# Nanobody variants against an anti-sigma factor antagonist

The target is an anti-sigma factor antagonist from Leptolyngbyaceae, or possibly one domain of it.

Target sequence: MTTMQTFYPKRILSSSTTGDLLDGITRSLEAGIANILVDFQHVMFMDSTGLSALVVALKRVRAVNGRLALCHLNGQAYMVLEHSGLDKVFEIYEAPEGFDRALANSPGEPLAK

Starting nanobody, numbered sequentially along the chain: QVQLQESGGGVVGPGGSLRLACAFSGRTSDIDAIAWFRQTPGEERDFVAAIIIGIDITSYGDFVEGRFTITRDNAKNTVNLQMNFLKPEDTADYYCAAINLGSGGFGYDYWGQGTQVTVSS

Co-folded model of the target and the binder:
Amino acid sequence: MTTMQTFYPKRILSSSTTGDLLDGITRSLEAGIANILVDFQHVMFMDSTGLSALVVALKRVRAVNGRLALCHLNGQAYMVLEHSGLDKVFEIYEAPEGFDRALANSPGEPLAK
Amino acid sequence: QVQLQESGGGVVGPGGSLRLACAFSGRTSDIDAIAWFRQTPGEERDFVAAIIIGIDITSYGDFVEGRFTITRDNAKNTVNLQMNFLKPEDTADYYCAAINLGSGGFGYDYWGQGTQVTVSS
């Protein structure tokens, strides 16, 4: 059974931190783990560079028929997504358990291939 | 480095339809998303619709209520907004915008000049 890989961006998700996130996701995909959760529990601030990185992550994950979700969004991060209209593009859960349940009911590509 | 040009605006009666087009050129291979926004004088821009380039996932503002459809024509480098069942409240300047991560920009860094949609009652 393919598991979920969780990433925990640091307090600020911006140009200085997005490279580490994207590299980590790419390594997970190369290892065959394509159910990706980005947990915002430590994130206090996200800017438009952080937003662009999430879009790139989504494209990379979907290119291998994987699934990307976000959780624990604070008000600031959610507002950035909402003002751009991209909040409805991402799977967003209150907590990791929401994604766990979604995967159990409709497993992503690693289980389906 | 990315240029955007809107077209297709005009005047229509309530319940009518319009099709807007956003033509994009320049370094188009790096465009990650294209969106439509609208603005009335003295107000902030409202999100209308977005499409993620390459995987064609779409998103719509709540006020759209299923009336608009965003699509991509990869062969023509255009993103279209089909607007049906138009209401007087839809009257605004409509702008397309693009995210290009490779440009070093933030969020929607490229904007067109806008096209006016007027729904007269």

All structures and outcomes described here are computed predictions, and none has been measured in the laboratory.

## I52→T

In CDR2 of the starting nanobody, the first parent, I52 rests against target V55, K59 and V89. Threonine here is expected to reduce affinity sharply, so the parent is kept. The mutant cannot be placed reliably on the target, probably because a shorter, polar side chain covers the valines poorly.

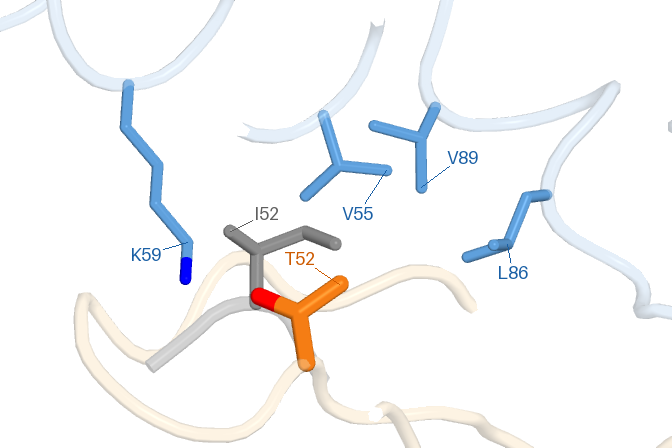
I52→T beside target V55, K59, L86 and V89, with the old side chain in gray, the new in orange and target residues in blue. Dashes in these pictures mark polar contacts in a single prediction; some don't hold up in repeat predictions, and the text doesn't count them.

## I99→L

This change moves a methyl branch on CDR3 residue I99, which lies against target S52. Computed binding goes up, and the mutant becomes the parent. L99 now meets target L51; elsewhere, binder D32 gains a hydrogen bond to target S52, while binder I55 loses its packing with target R62. Branching farther from the backbone may let leucine reach nonpolar surface more easily.

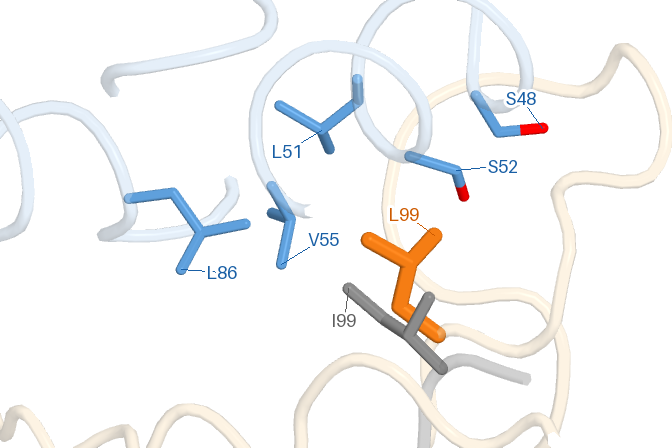
I99→L among target S48, L51, S52, V55 and L86.

## L99→P + G107→A

In the parent's CDR3, L99 contacts target L51, and G107 grazes target S48 and L51. With both replaced, the modelled interaction gets weaker. P99 has no lasting partner, A107 only brushes target S48, and binder D32 and G105 lose hydrogen bonds, although binder I57 gains contact with target L58. Proline may distort the loop, but neither change is tested alone.

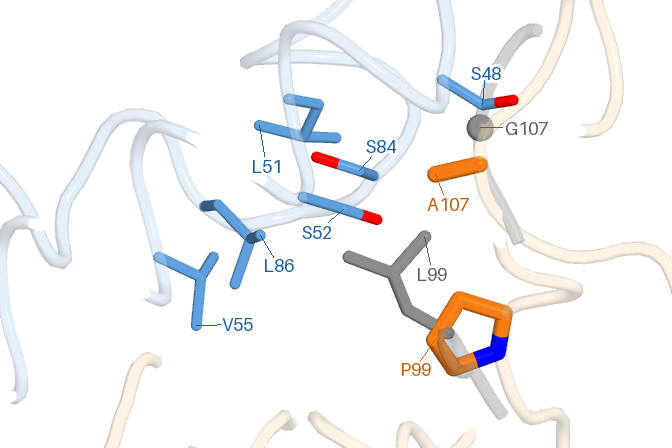
L99→P + G107→A near target S48, L51, S52 and S84.

## I57→V + G104→P

Binder I57 in CDR2 lightly touches target L58, R62 and V89, while the backbone of G104 in CDR3 hydrogen-bonds to target S48 and T49. Predicted affinity is essentially unchanged, and the pair is not kept. V57 settles against target V89, whereas P104 only skims target D47, S48 and T49. The effects may cancel, or both may be small.

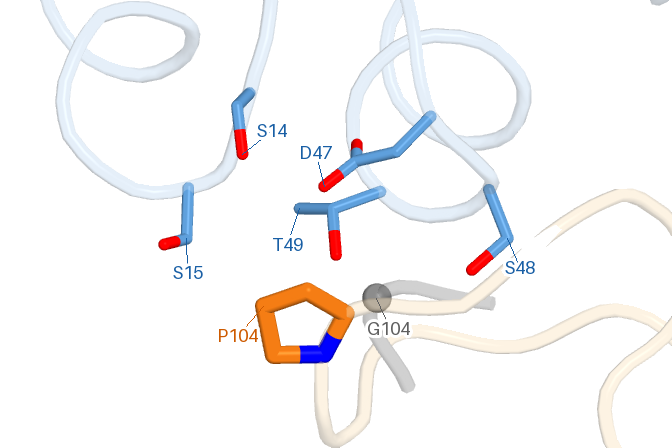
G104→P beside target D47, S48 and T49.

## I53→L

CDR2 residue I53 hydrogen-bonds through its backbone to target K59. The leucine mutant is predicted to bind more weakly. That bond survives, however, and binder D32 adds a backbone hydrogen bond to the same lysine, so the contacts do not explain the decline.

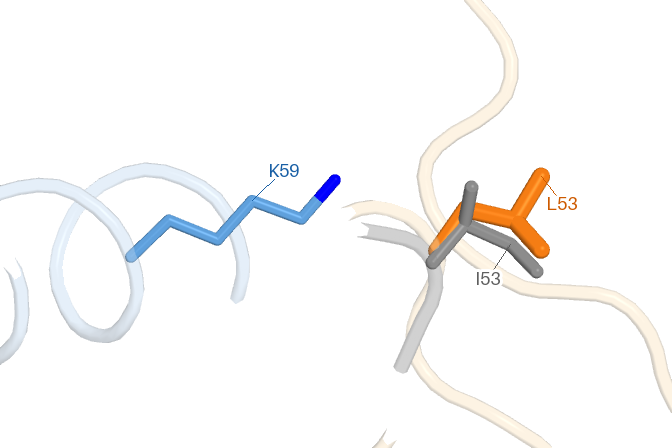
I53→L next to target K59.

## I57→F

An aromatic ring replaces binder I57, which sits at the fringe of target L58, R62 and V89. Computed binding goes down steeply. No dependable bound arrangement emerges, suggesting that the light contact of isoleucine does not imply room for a bulky, rigid ring.

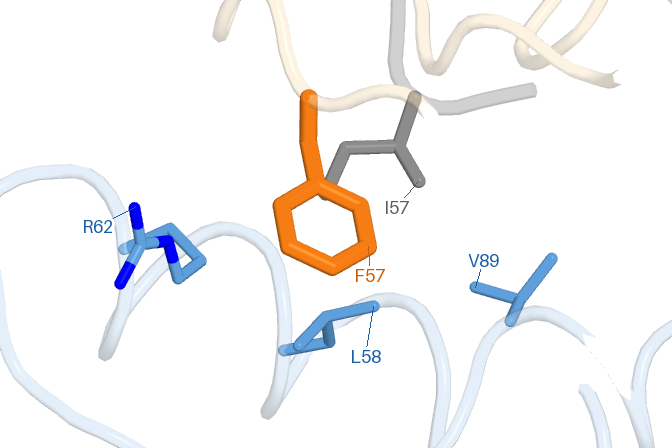
I57→F with target L58, R62 and V89.

## N100→D

N100 in CDR3 has no persistent contact with the target. Exchanging its amide for a carboxylate leaves the modelled interaction about as strong, and the parent stays. D100 only grazes target S52, so the new charge appears to find no useful partner.

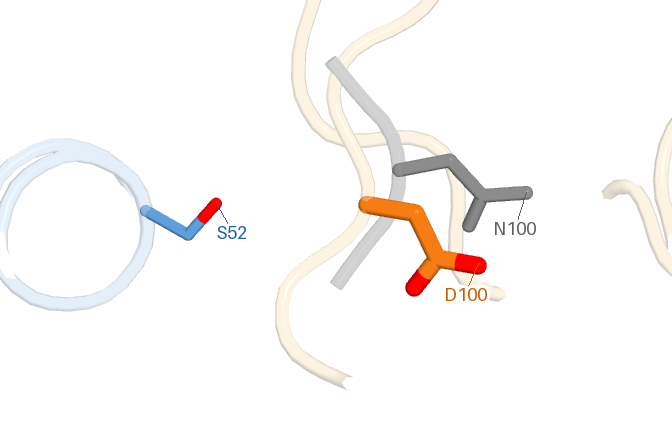
N100→D near target S52.

## I55→Y

Binder I55 in CDR2 leans on target L58 and K59. Tyrosine is expected to reduce affinity greatly. The mutant has no trustworthy placement from which to read contacts, but a large ring with a polar tip plausibly fits this helix surface less well than a compact aliphatic group.

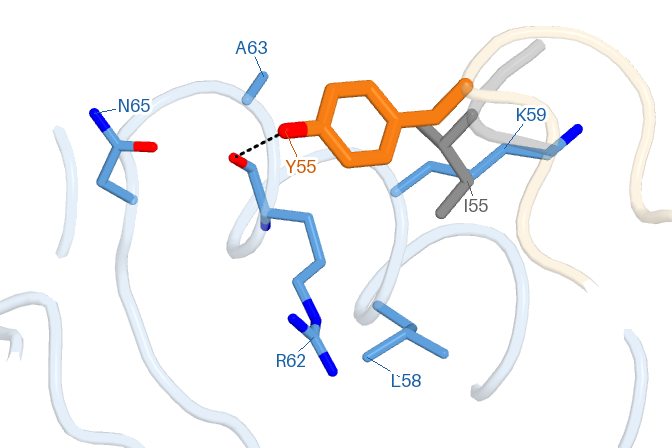
I55→Y alongside target L58, K59 and R62.

## S59→D

S59 in CDR2 hydrogen-bonds to the backbone of target G85. With aspartate, the modelled interaction gets much weaker, and the binding geometry becomes uncertain. Serine can donate a hydrogen bond to a backbone carbonyl, whereas charged aspartate cannot and is costly to remove from water, which may explain the loss.

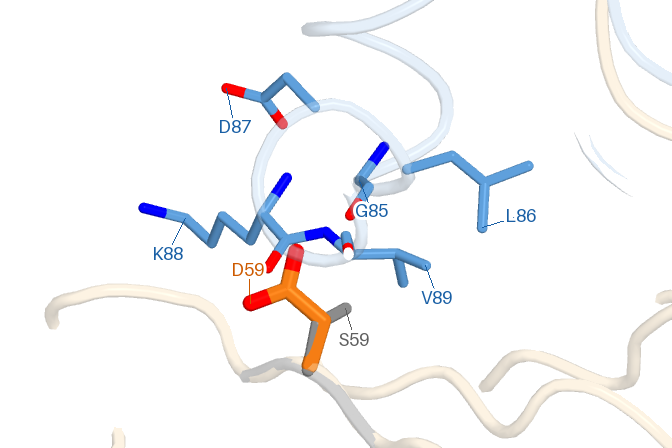
S59→D laid onto the parent's pose, near target G85, D87 and K88.

## L99→Y

Tyrosine takes the place of binder L99, which nestles against target L51. This mutant is predicted to bind far more weakly. Its position on the target is unresolved, and the likely reason is that the ring is too large for the space leucine occupies.

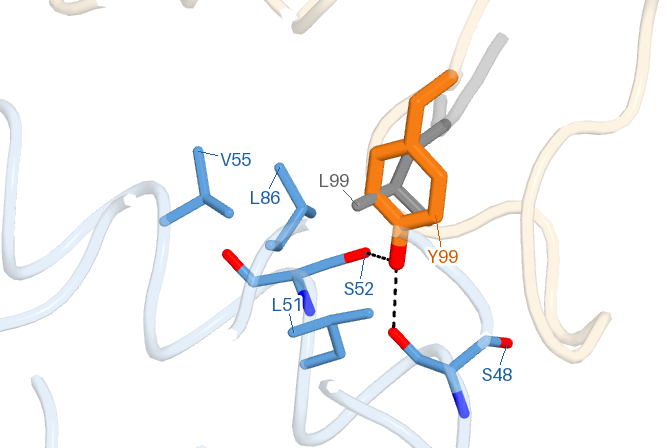
L99→Y amid target L51, S52, V55 and L86.

## S103→Y

CDR3 residue S103 makes only glancing contact with target S48 and T49. Computed binding holds roughly level with tyrosine, which is not carried forward. Y103 finds no stable partner, and binder D32 loses its hydrogen bond to target S52. The ring is perhaps tolerated because it can stay outside the interface.

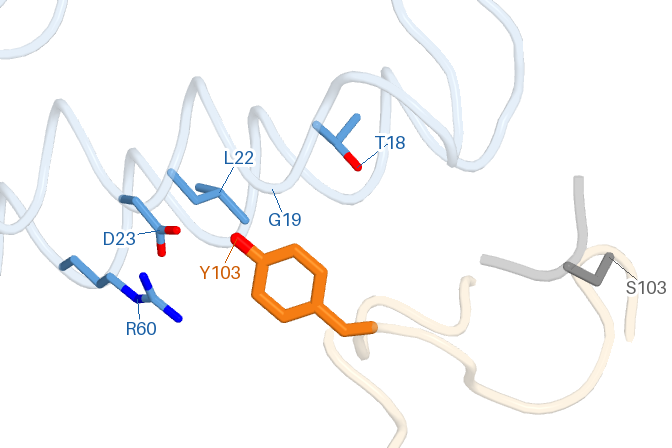
S103→Y with the parent laid onto the new pose, showing target T18, G19, L22, D23 and R60.

## L99→Q

Here binder L99, the partner of target L51, becomes glutamine. Predicted affinity falls a long way, and no convincing complex is found. Because glutamine is close to leucine in size, its polar amide is the probable cause, pointing to a need for hydrophobic character.

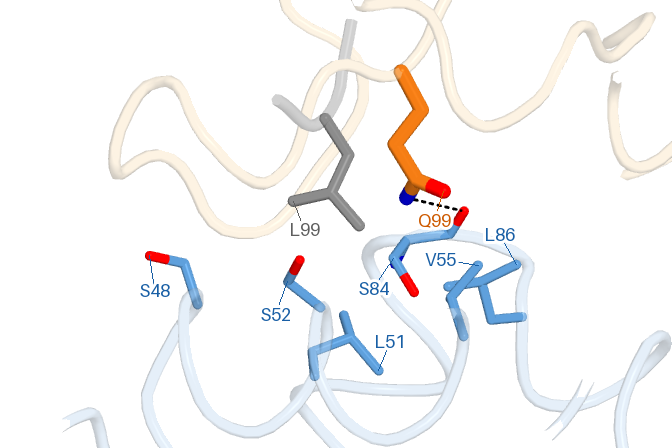
L99→Q among target L51, S52, V55 and L86.

## G105→I

G105 in CDR3 holds target S48 through backbone hydrogen bonding, including a link between the main chains. Isoleucine makes the modelled interaction far weaker. I105 merely brushes that serine, binder D109 loses its hydrogen bond to it, and binder L99 parts from target L51. Glycine probably permits a close approach or a loop shape that a branched residue cannot.

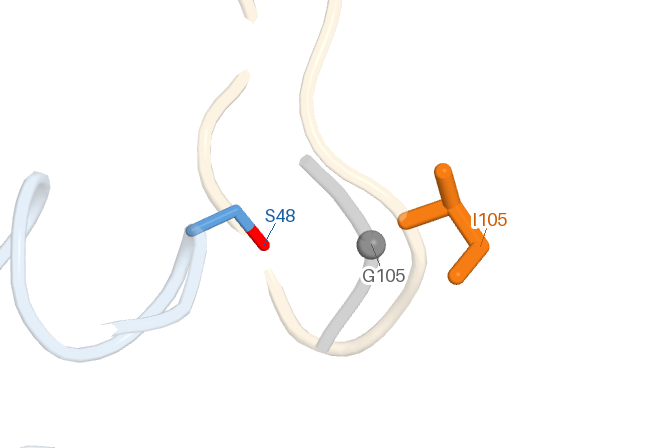
G105→I next to target S48.

## A33→V

A33 in CDR1 makes no sustained contact with the target. Valine is expected to enhance affinity, and it joins L99 in the new parent. V33 reaches target V55 and L86, so its added methyl groups seem to fill a hydrophobic gap that alanine leaves open.

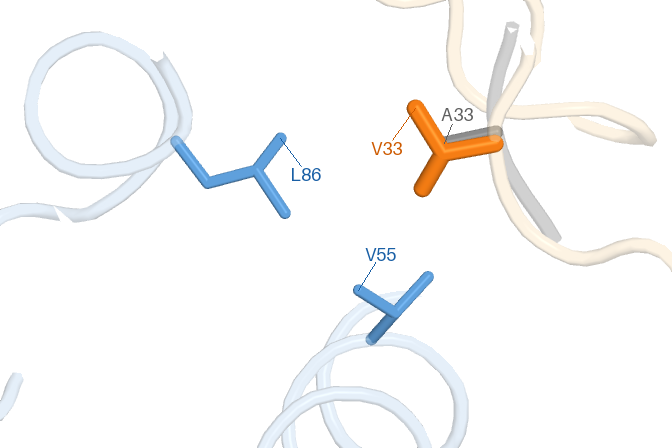
A33→V with target V55 and L86.

## D32→L + F106→L

D32 in CDR1 forms a salt bridge with target K59, hydrogen-bonds to target S52 and touches target V55, while F106 in CDR3 rests on target F45. The double mutant is predicted to bind more tightly and becomes the parent.

L32 lies across target S52, V55 and V56, and L106 retains the F45 contact. Binder I57 gains packing with target V89, while binder D109 loses its hydrogen bond to target S48. Covering the valines may be worth more than polar bonds that compete with water, although the gain cannot be assigned to either change alone.

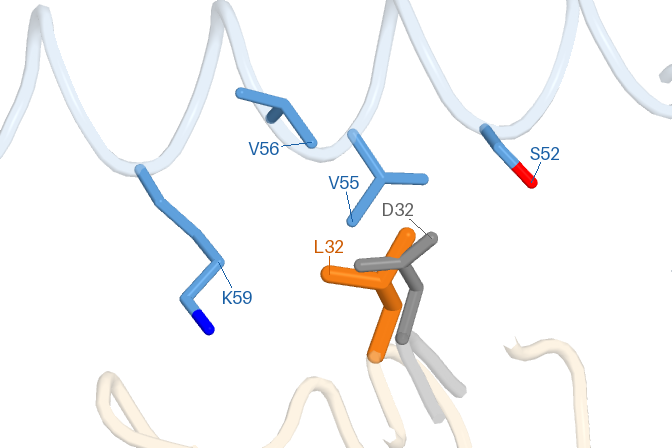
D32→L beside target S52, V55, V56 and K59.

## Y108→I

CDR3 residue Y108 presses against target S84 and hydrogen-bonds to its backbone. On replacement by isoleucine, computed binding goes down heavily. I108 scarcely reaches the serine, presumably because it lacks both the length of the ring and its hydroxyl group.

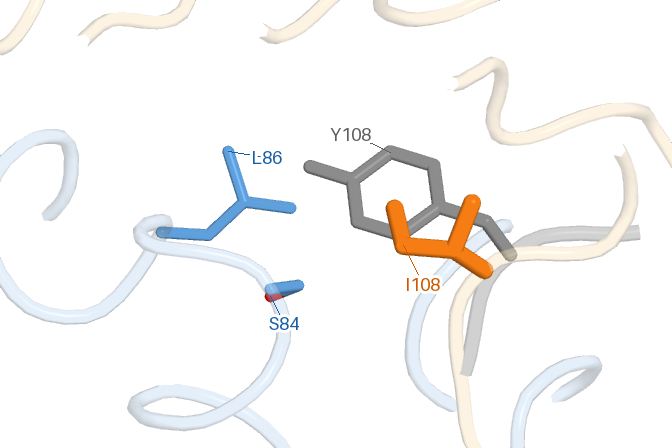
Y108→I near target S84 and L86.

## S59→Y

In this parent, S59 contacts target K88 and hydrogen-bonds to the backbone of target G85. Tyrosine is expected to reduce affinity and is not kept. Y59 lies against target K88 and V89 without the hydrogen bond. Binder F47 also gains contact with K88, but binder V33, F47 and I52 lose target L86, S84 and V55, respectively. The ring may push neighbouring parts of the interface out of register.

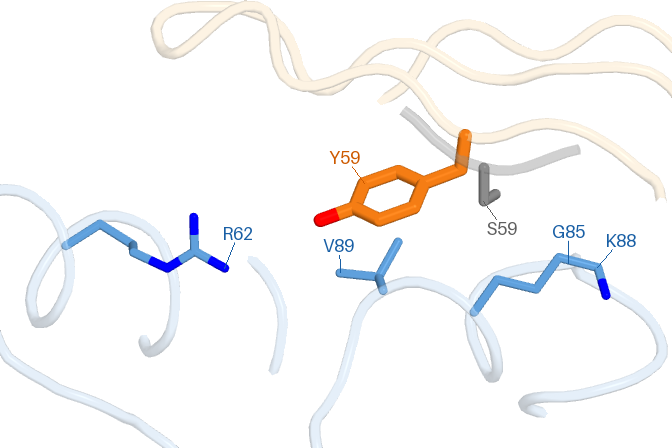
S59→Y with target R62, G85, K88 and V89.

## I99→L + A33→V + D32→L + F106→L

The best design carries these four changes. It is predicted to bind far more tightly than the starting nanobody, and its interface is modelled with confidence.

Final sequence: QVQLQESGGGVVGPGGSLRLACAFSGRTSDILVIAWFRQTPGEERDFVAAIIIGIDITSYGDFVEGRFTITRDNAKNTVNLQMNFLKPEDTADYYCAALNLGSGGLGYDYWGQGTQVTVSS

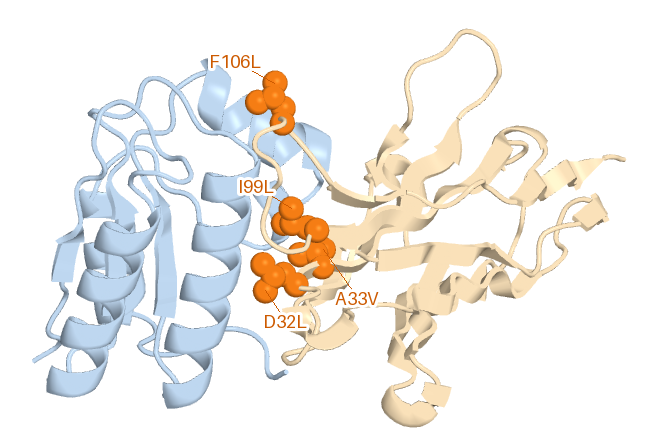
The final complex, with the target in pale blue, the binder in pale orange and side chains that differ from the start as orange spheres.

The predictions favor compact aliphatic side chains against the target's helical surface from L51 to K59 and the nearby L86 and V89. On the binder, this means leucine at 99, valine at 33 and isoleucine retained at 52, 53, 55 and 57. Leucines at 32 and 106 are favored as a pair, with the latter meeting target F45.

Around this core, the predictions favor preserving specific polar contacts: a small hydrogen-bond donor at binder 59 for target G85, tyrosine at binder 108 for target S84, and glycine at binder 105, where the CDR3 backbone grips target S48. The framework also takes part, with F37 and F47 against target S84 and D62 paired with target K88, though these positions are not varied. Binder 100 and 103 accept the changes tried without predicted benefit.

The changes to avoid, on the same computed evidence, are aromatic rings at binder 55, 57, 59 and 99, polar replacements at 52 and 99, a negative charge at 59, a branched side chain at 105 and loss of the tyrosine at 108.